# Mutating a nanobody against Pcc1

The target is the yeast (Saccharomycetales) protein Pcc1, annotated as a transcription factor. The site is a helix and the strand beside it.

Target sequence: MATSLPYTLNLSIPFESARQAEIACKTLSPDPILKVNELNVKYSHDSNTLTCAFSGVSDRVIRVAVSNVIDNIKTIIECMDEFDGKEDELFQ

The binder is a 120-residue nanobody (VHH), numbered sequentially along its chain rather than by an antibody scheme.

Starting sequence: QVQLQESGGGLVQAGGSLRLSCAASGSISSFLSLDWDRQAPGKQRELVATIASSDIAAYADSVKGRFTISRDNAKNTVYLQMNSLKPEDTAVYYCNALKKLGRGDYYDYWGQGTQVTVSS

Predicted starting complex, target first:
Amino acid sequence: MATSLPYTLNLSIPFESARQAEIACKTLSPDPILKVNELNVKYSHDSNTLTCAFSGVSDRVIRVAVSNVIDNIKTIIECMDEFDGKEDELFQ
Amino acid sequence: QVQLQESGGGLVQAGGSLRLSCAASGSISSFLSLDWDRQAPGKQRELVATIASSDIAAYADSVKGRFTISRDNAKNTVYLQMNSLKPEDTAVYYCNALKKLGRGDYYDYWGQGTQVTVSS
């Protein structure tokens, strides 16, 4: 019997700008998932919005994953704020 | 042990707005996430919006741009502002809190729900 990840959830996360959503998407997309057999997350961005498509073995697994993604986004935003404007100077 | 009580539901015409409240009997600042779910007749319960301790929020595609989740830790209350309501938003809305108890161990708290009915 072929069994996929039966629980799914698509979420949208609004950002203040399209730049922030793009950076978050690119930062999250190559991130390895420790429990690949239990969870899959796909990221995309459009305008100011990051979209996360979750698939998992249970509703609980997905909700924990959602919370972890949001915590990672907090870290990404804090990095952007700390280097706002100065990031271009540092990387040029 | 935390009790959750929803309020603010009711009957509203399409295009209208409602604000739901979820009052907690204890501190909400320690929860991993606070959610609004809904269940329409004959359908499975679905996540509508979630907010983490960091105040970053996420929304289901069906409500993005129309609903806003927020919280007030001082009042131990979670809110759902629902704008541009559609008949498809008719459902019982539930407040849910997820707490991490330890490594791999989690506990859900649920309210009893509040009915939202959107007439065309």

Pcc1's helix presents Arg60, Arg63, Val64, Ser67, Ile70 and Lys74, and its strand presents Leu9, Leu11, Ser12 and Ile13. All structures and binding effects here are computed by a predictive model, not measured. Each trial mutates the best design so far, called the reference, and is compared with it.

## Trial 1: L32P

L32P, in CDR1, leaves predicted affinity about unchanged. The leucine rests against Pcc1's Ser67, whereas proline only grazes Ser67 and Asp71. New contacts may compensate: binder Thr50 meets target Ile70, and binder Lys100 forms a salt bridge with target Asp71. The starting design remains the reference.

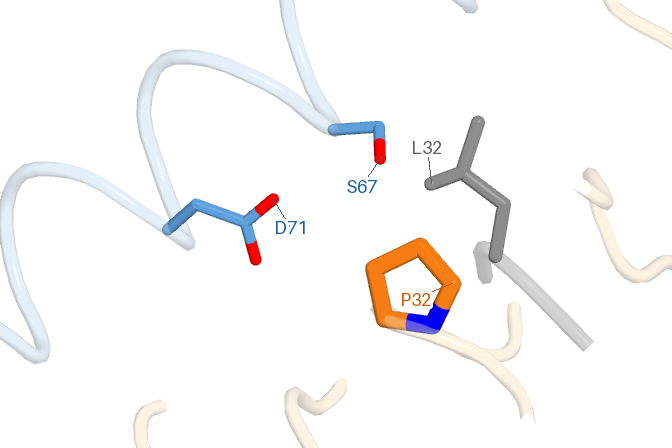
L32P near Ser67 and Asp71, with the old side chain gray, the new one orange and target residues blue. In every panel, a dashed line is a polar contact in that particular model; the description keeps to bonds found in a majority of the models.

## Trial 2: A52Y

With A52Y, in CDR2, the nanobody is predicted to bind far more weakly. The alanine lies against Pcc1's Ile70, and the tyrosine variant cannot be placed reliably on the target. An aromatic ring probably needs more room than this spot offers. Ala52 stays.

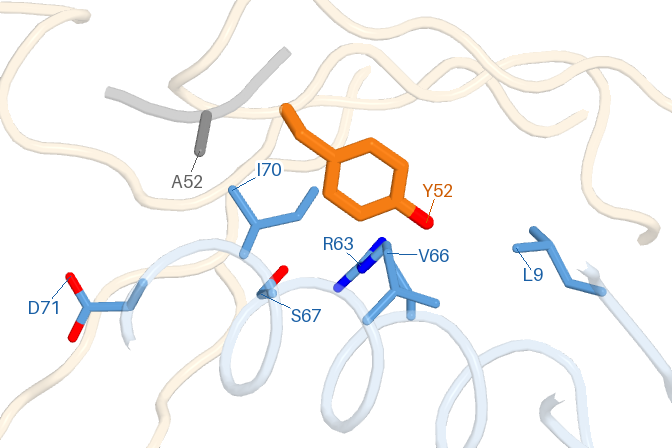
A52Y with target Leu9, Arg63, Val66, Ser67, Ile70 and Asp71.

## Trial 3: A57V/Y59S

A57V/Y59S gives higher predicted affinity. Both CDR2 positions lie along Pcc1's strand. Valine, like alanine, makes only glancing contact there. Ser59 gives up the tyrosine's contact with target Pro14 but keeps the hydrogen bond to target Ser12, which runs between backbones and needs no ring.

Elsewhere, binder Leu32 reaches target Asp71, binder Gln44 meets target Tyr7, and binder Arg45 forms a salt bridge with target Asp59. Binder Asp35 loses its salt bridge to target Arg63, and binder Leu47 leaves target Leu11. This suggests a shift in seating, though neither mutation can be credited alone. The pair becomes the reference.

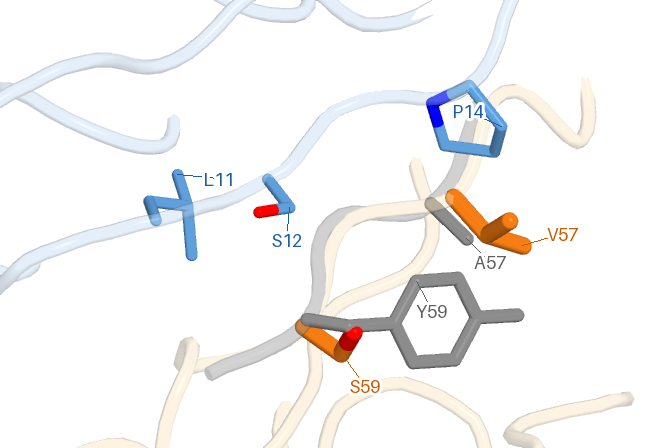
Y59S and A57V beside target Leu11, Ser12 and Pro14.

## Trial 4: A58V

Predicted affinity is far lower with A58V. This CDR2 alanine sits against Pcc1's Leu11 and Ile13, and with valine the model finds no dependable binding arrangement. Valine suits such hydrophobic neighbors chemically, so the difficulty may be fitting its branched side chain into this version of the loop. The reference is unchanged.

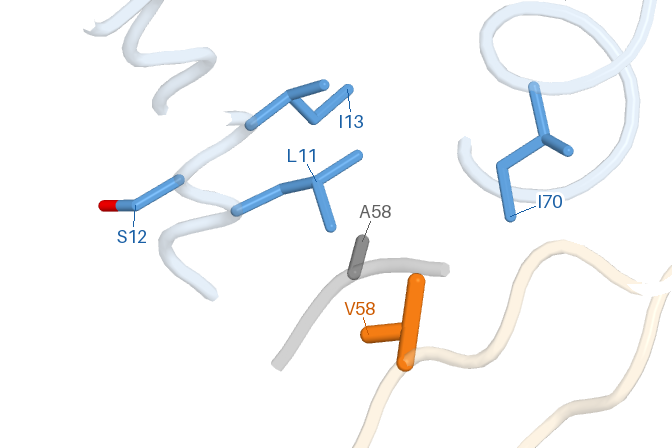
A58V among target Leu11, Ser12, Ile13 and Ile70.

## Trial 5: L32I/A52D

The L32I/A52D variant is predicted to bind more weakly. Leu32 contacts Pcc1's Ser67 and Asp71, but isoleucine only brushes Ser67. Asp52 still lies against target Ile70, placing a charge on a hydrophobic surface, which is usually costly.

Binder Ser33 loses its hydrogen bond to target Ser67, and binder Leu98 leaves target Val64. Gains elsewhere, including a hydrogen bond from binder Ser54 to target Lys74, apparently do not compensate. Either mutation could be responsible, and neither is kept.

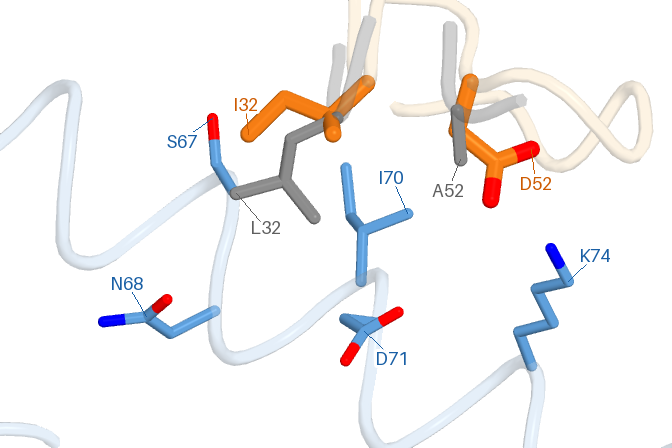
L32I and A52D with target Ser67, Asn68, Ile70, Asp71 and Lys74.

## Trial 6: V57T/L98M

V57T/L98M lowers predicted affinity. Threonine skims Pcc1's Ile13 and Pro14, as valine does. In CDR3, Met98 keeps the leucine's contact with target Val64 and extends to Arg63. However, the salt bridge from binder Arg45 to target Asp59 disappears, as does binder Leu32's contact with target Asp71. These distant losses may outweigh the longer reach. The reference stands.

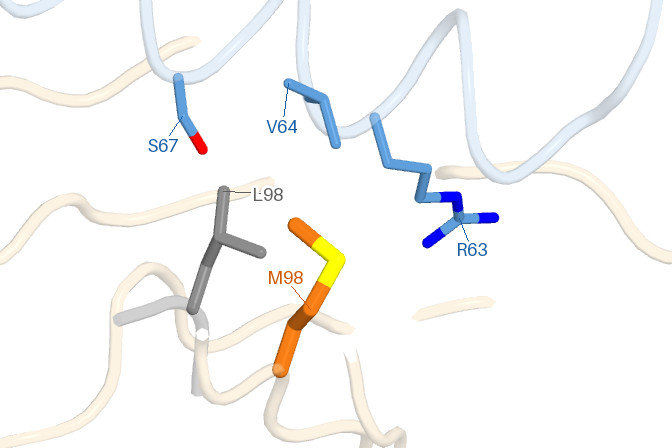
L98M beside target Arg63, Val64 and Ser67.

## Trial 7: V57D

V57D is predicted to bind much more weakly. Valine's light touch on Pcc1's Ile13 and Pro14 gives way to an aspartate with no lasting target contact. Binder Asp35 regains its salt bridge to target Arg63, but binder Leu32, Gln44 and Tyr106 lose their links to target Asp71, Tyr7 and Asn68, respectively. An unpaired charge near a nonpolar patch may unsettle the wider interface. The mutation is dropped.

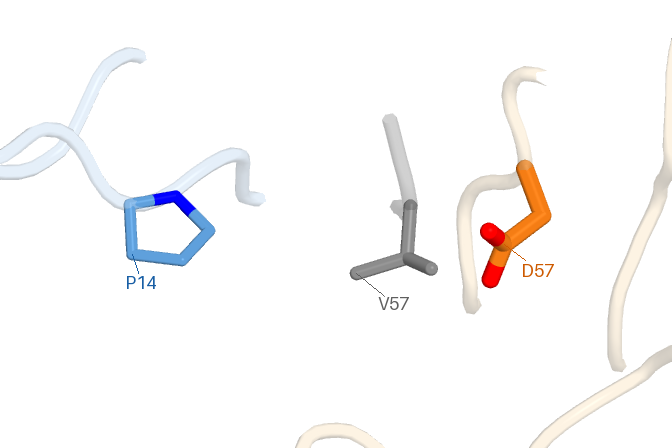
V57D near target Pro14.

## Trial 8: V57I

With V57I, predicted affinity is essentially the same. The longer side chain settles against Pcc1's Pro14, which valine only grazes. This peripheral position seems to tolerate extra hydrophobic bulk without profiting from it. The reference keeps Val57.

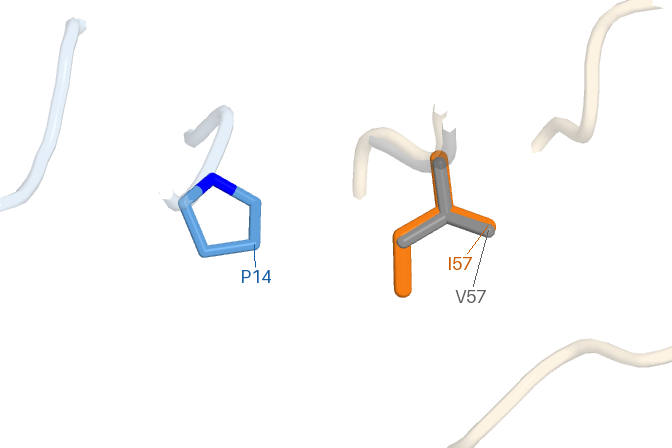
V57I next to target Pro14.

## Trial 9: I56V/L98A

Predicted affinity is much lower for I56V/L98A. In CDR2, Ile56 spans Pcc1's Ile70, Ile73 and Lys74, while valine reaches only Ile73. In CDR3, alanine loses the leucine's hold on target Val64. Binder Ser33 and Tyr106 also lose their hydrogen bonds to the helix, although Tyr106 gains contact with target Arg63. Shortening both side chains probably leaves the helix poorly covered, but their shares cannot be separated. Both mutations are discarded.

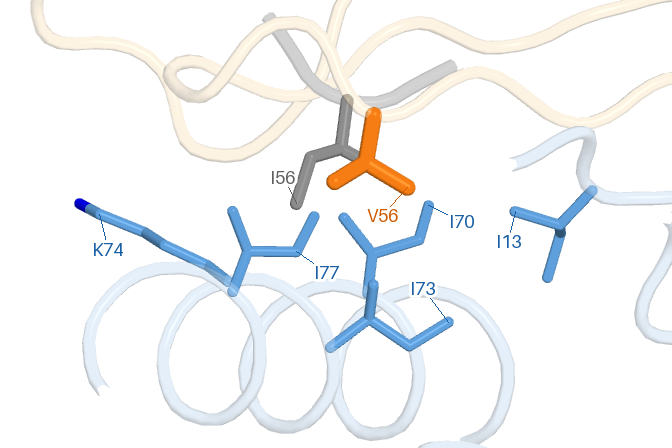
I56V with target Ile13, Ile70, Ile73, Lys74 and Ile77.

## Trial 10: D35Y/S54N/N96S

D35Y/S54N/N96S is predicted to bind far more weakly. Asp35 in CDR1 and Asn96 in CDR3 only lightly touch Pcc1's Arg63. Tyr35 leans on that arginine and hydrogen-bonds to its backbone, and Ser96 also hydrogen-bonds to it. Asn54 retains the serine's contact with target Lys74.

The new bonds do not explain the result. Losing a negative charge near the arginine may matter, as may the lost contacts of binder Leu32 with target Asp71 and binder Gln44 with target Tyr7. Nothing is carried forward.

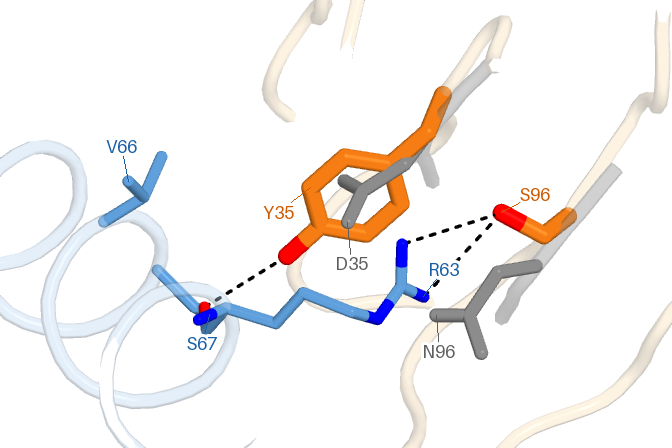
D35Y and N96S around target Arg63, Val66 and Ser67.

## Trial 11: D35L/S53P/L98Y

For D35L/S53P/L98Y, predicted affinity is far lower. In the reference, Asp35 is near Pcc1's Arg63, Ser53 has no consistent target contact, and Leu98 covers target Val64. The variant yields no trustworthy complex to inspect. Lost charge, a proline constraining CDR2 and crowding by tyrosine are all possible causes. The reference is retained.

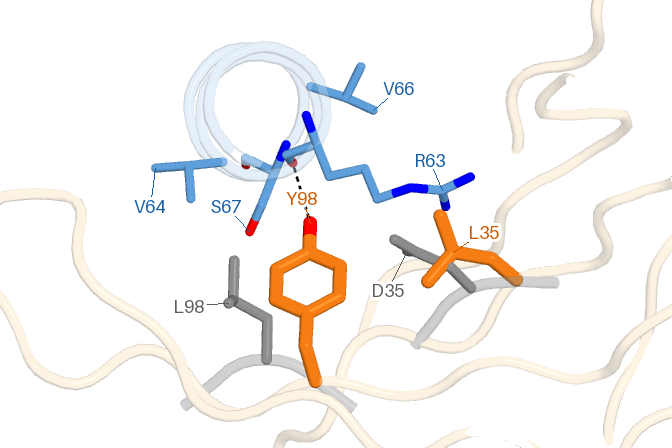
L98Y and D35L with target Arg63, Val64, Val66 and Ser67.

## Trial 12: S54Y/I56F/Y106V

S54Y/I56F/Y106V lowers predicted affinity sharply, and the variant's placement is uncertain. Two aromatic rings replace the CDR2 side chains lying against Pcc1's Ile70, Ile73 and Lys74, and may crowd the helix. Valine meanwhile replaces CDR3's Tyr106, which covers target Val64 and hydrogen-bonds to Asn68 and, through a backbone group, to Arg60. The causes cannot be separated, and all three mutations are set aside.

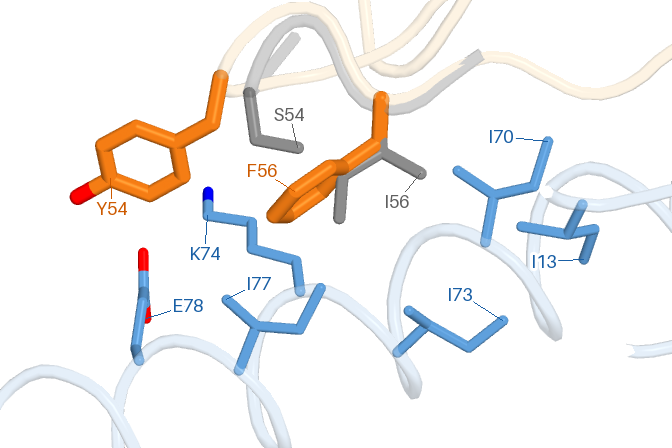
I56F and S54Y, laid onto the earlier design's pose, with target Ile13, Ile70, Ile73, Lys74, Ile77 and Glu78.

## Trial 13: L32A/V57P/N96S

The nanobody is predicted to bind more weakly with L32A/V57P/N96S. Alanine gives up the leucine's contact with Pcc1's Asp71 and scarcely reaches Ser67. Pro57 and Ser96 stay as marginal as the residues they replace.

Binder Lys100 gains bonds to target Asn68 and Asp71, and binder Asp35 pairs with target Arg63. Against that, binder Ser33 and Tyr106 lose hydrogen bonds to the helix, and binder Gln44 leaves target Tyr7. The exchange appears unfavorable overall, and the reference holds.

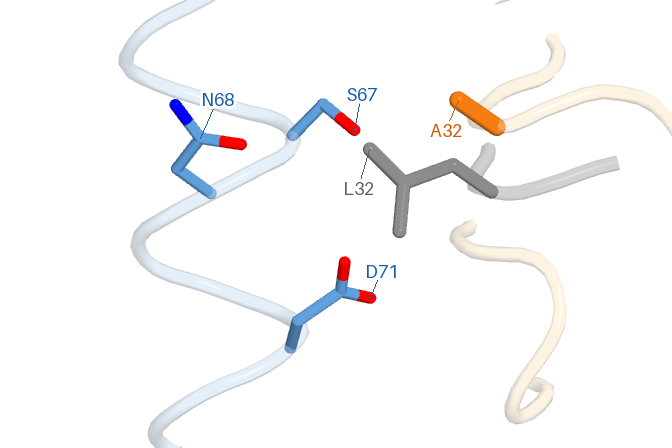
L32A near target Ser67, Asn68 and Asp71.

## Trial 14: L32K/V57A/K99E

L32K/V57A/K99E is predicted to bind more tightly. Like leucine, Lys32 lies against Pcc1's Ser67, but it also hydrogen-bonds to Asn68 and forms a salt bridge with Asp71. A long side chain with a positive tip suits this polar, acidic patch. Ala57, restored from the start, makes no persistent target contact, and neither lysine nor glutamate does at CDR3 position 99.

Binder Asp61 gains a hydrogen bond to the backbone of target Ser12, while binder Ala52, Ile56 and Ala58 lose contact with target Ile70, Ile73 and Ile13, respectively. Lys32 is the most visible explanation for the gain, but it is not tested alone. This variant becomes the reference.

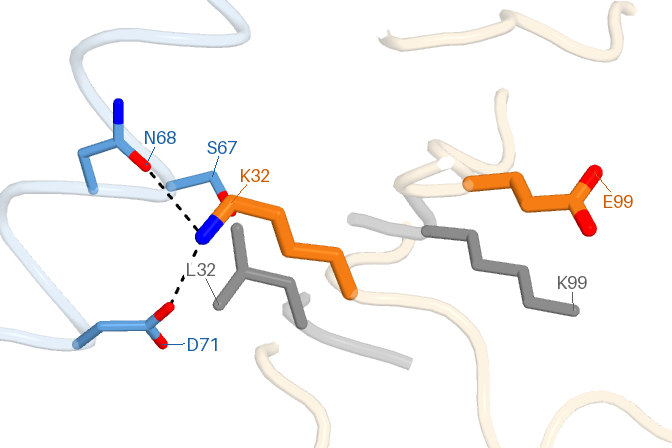
L32K and K99E, with target Ser67, Asn68 and Asp71.

## Trial 15: Y107K

Y107K gives lower predicted affinity. Both side chains at this CDR3 position only skim Pcc1's Arg60, but lysine brings a like charge toward it. Binder Ser33 and Asp61 also lose hydrogen bonds to target Ser67 and the Ser12 backbone, respectively. Repulsion or an altered loop shape could be responsible. Tyr107 stays.

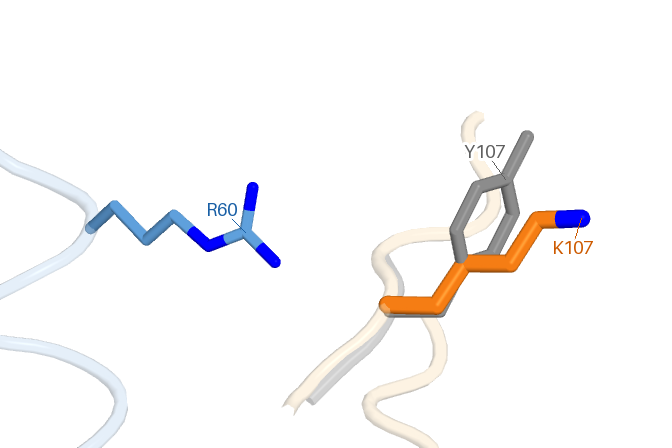
Y107K near target Arg60.

## Trial 16: S54D

With S54D, the design is predicted to bind more weakly. Aspartate keeps the serine's contact with Pcc1's Lys74 and adds a salt bridge to it. Yet the hydrogen bonds from binder Ser33 to target Ser67 and from binder Asp61 to the target's Ser12 backbone are lost. A charge pair at the interface's edge may be worth less than those bonds. Ser54 is retained.

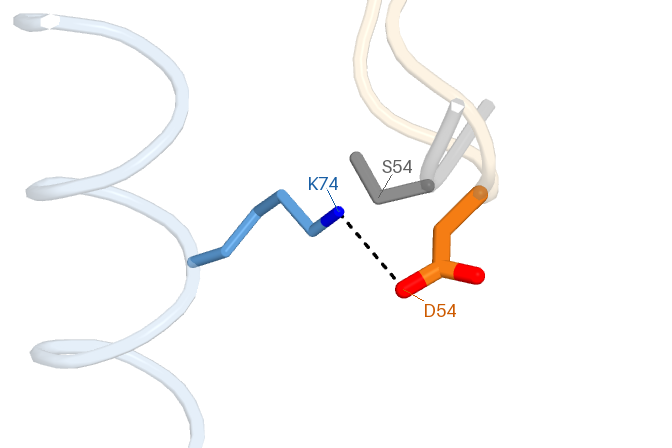
S54D beside target Lys74.

## Trial 17: A58V

On the current reference, A58V raises predicted affinity. Alanine here contacts only Pcc1's Leu11, whereas valine reaches Leu11, Ile13 and Ile70, bridging the hydrophobic side chains of strand and helix. Binder Leu47 also gains contact with target Val66, and binder Asp61 with target Leu11.

The same mutation gives far lower predicted affinity in trial 4, and the backgrounds differ only by L32K/V57A/K99E. Removing the neighboring valine, or the looser CDR2 packing seen in trial 14, may make room for Val58. The mutation joins the reference.

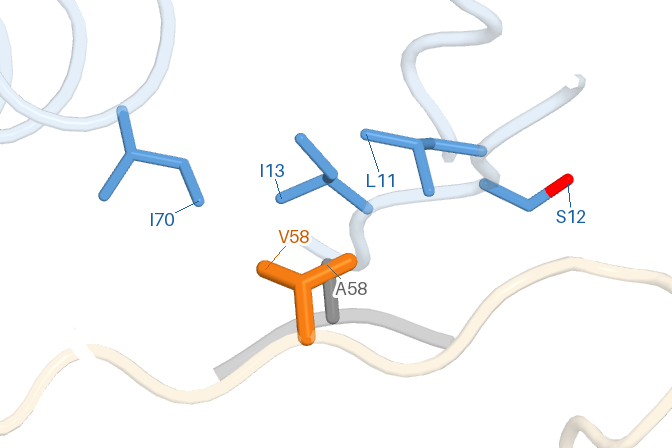
A58V among target Leu11, Ser12, Ile13 and Ile70.

## Trial 18: S33F/Y106F/Y107F

Predicted affinity is far lower with S33F/Y106F/Y107F, and no convincing bound arrangement emerges. Phenylalanine removes Ser33's hydroxyl and adds bulk where the serine hydrogen-bonds to Pcc1's Ser67. Tyr106, against target Val64, and Tyr107, near target Arg60, lose only their hydroxyls. Position 33 is the most drastic change and a plausible cause, though it is not isolated. The reference is unchanged.

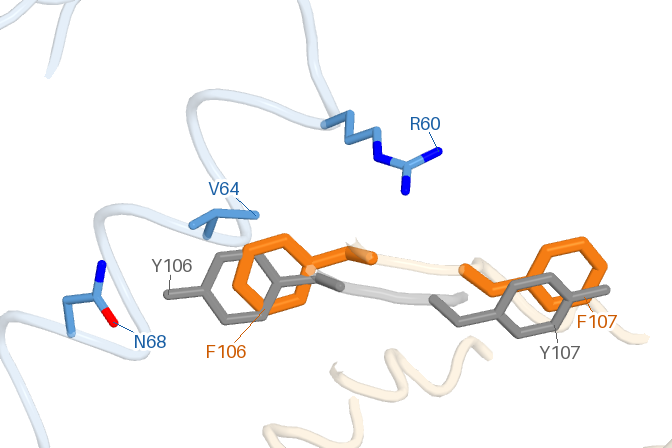
Y106F and Y107F with target Arg60, Val64 and Asn68.

## The resulting design

The best design comes from trial 17 and carries L32K/A58V/Y59S/K99E relative to the start. It is predicted to bind far more tightly than the starting nanobody, and its interface is modelled with confidence.

Final sequence: QVQLQESGGGLVQAGGSLRLSCAASGSISSFKSLDWDRQAPGKQRELVATIASSDIAVSADSVKGRFTISRDNAKNTVYLQMNSLKPEDTAVYYCNALEKLGRGDYYDYWGQGTQVTVSS

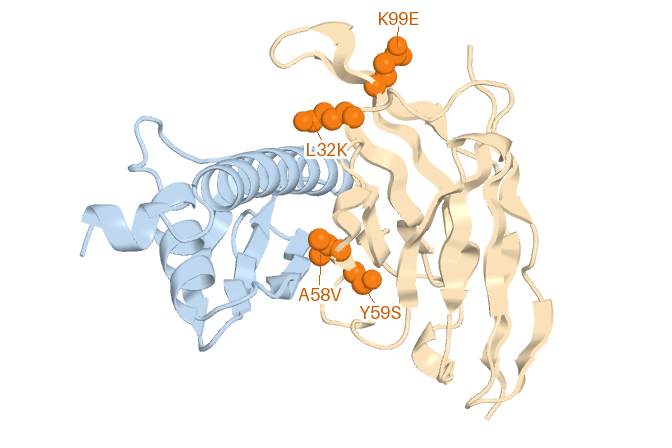
The final complex, with Pcc1 pale blue, the nanobody pale orange and side chains that differ from the start as orange spheres.

## What Pcc1 wants from a binder

The predictions favor closely fitted aliphatic side chains between strand and helix: binder Val58 against target Leu11, Ile13 and Ile70, Ile56 against target Ile70 and Lys74, and Leu47 against target Leu9 and Val66. Val58 is favored only in the background with Lys32, Ala57 and Glu99. Binder Leu98 and Tyr106 cover target Val64.

Around this core, the favored design matches charges. Binder Lys32 pairs with target Asp71, Asp37 with target Arg63, Asp108 with target Arg60 and Arg63, and Arg45 with target Asp59. A small polar Ser33 hydrogen-bonds to target Ser67, while binder Asp61 and Lys64 hold the strand at Ser12. Many of these residues, including all those in the framework, are never mutated, so their roles are inferred from the modelled contacts.

The predictions disfavor tyrosine at binder position 52, aspartate at 54 or 57, and lysine at 107. With less certainty about the individual mutations, they also disfavor combinations that shorten Ile56 and Leu98, replace Asp35, or add aromatic bulk at 33, 54, 56 or 98. They favor a new contact chiefly when it fits the surrounding loop and leaves the hydrogen bonds to helix and strand intact.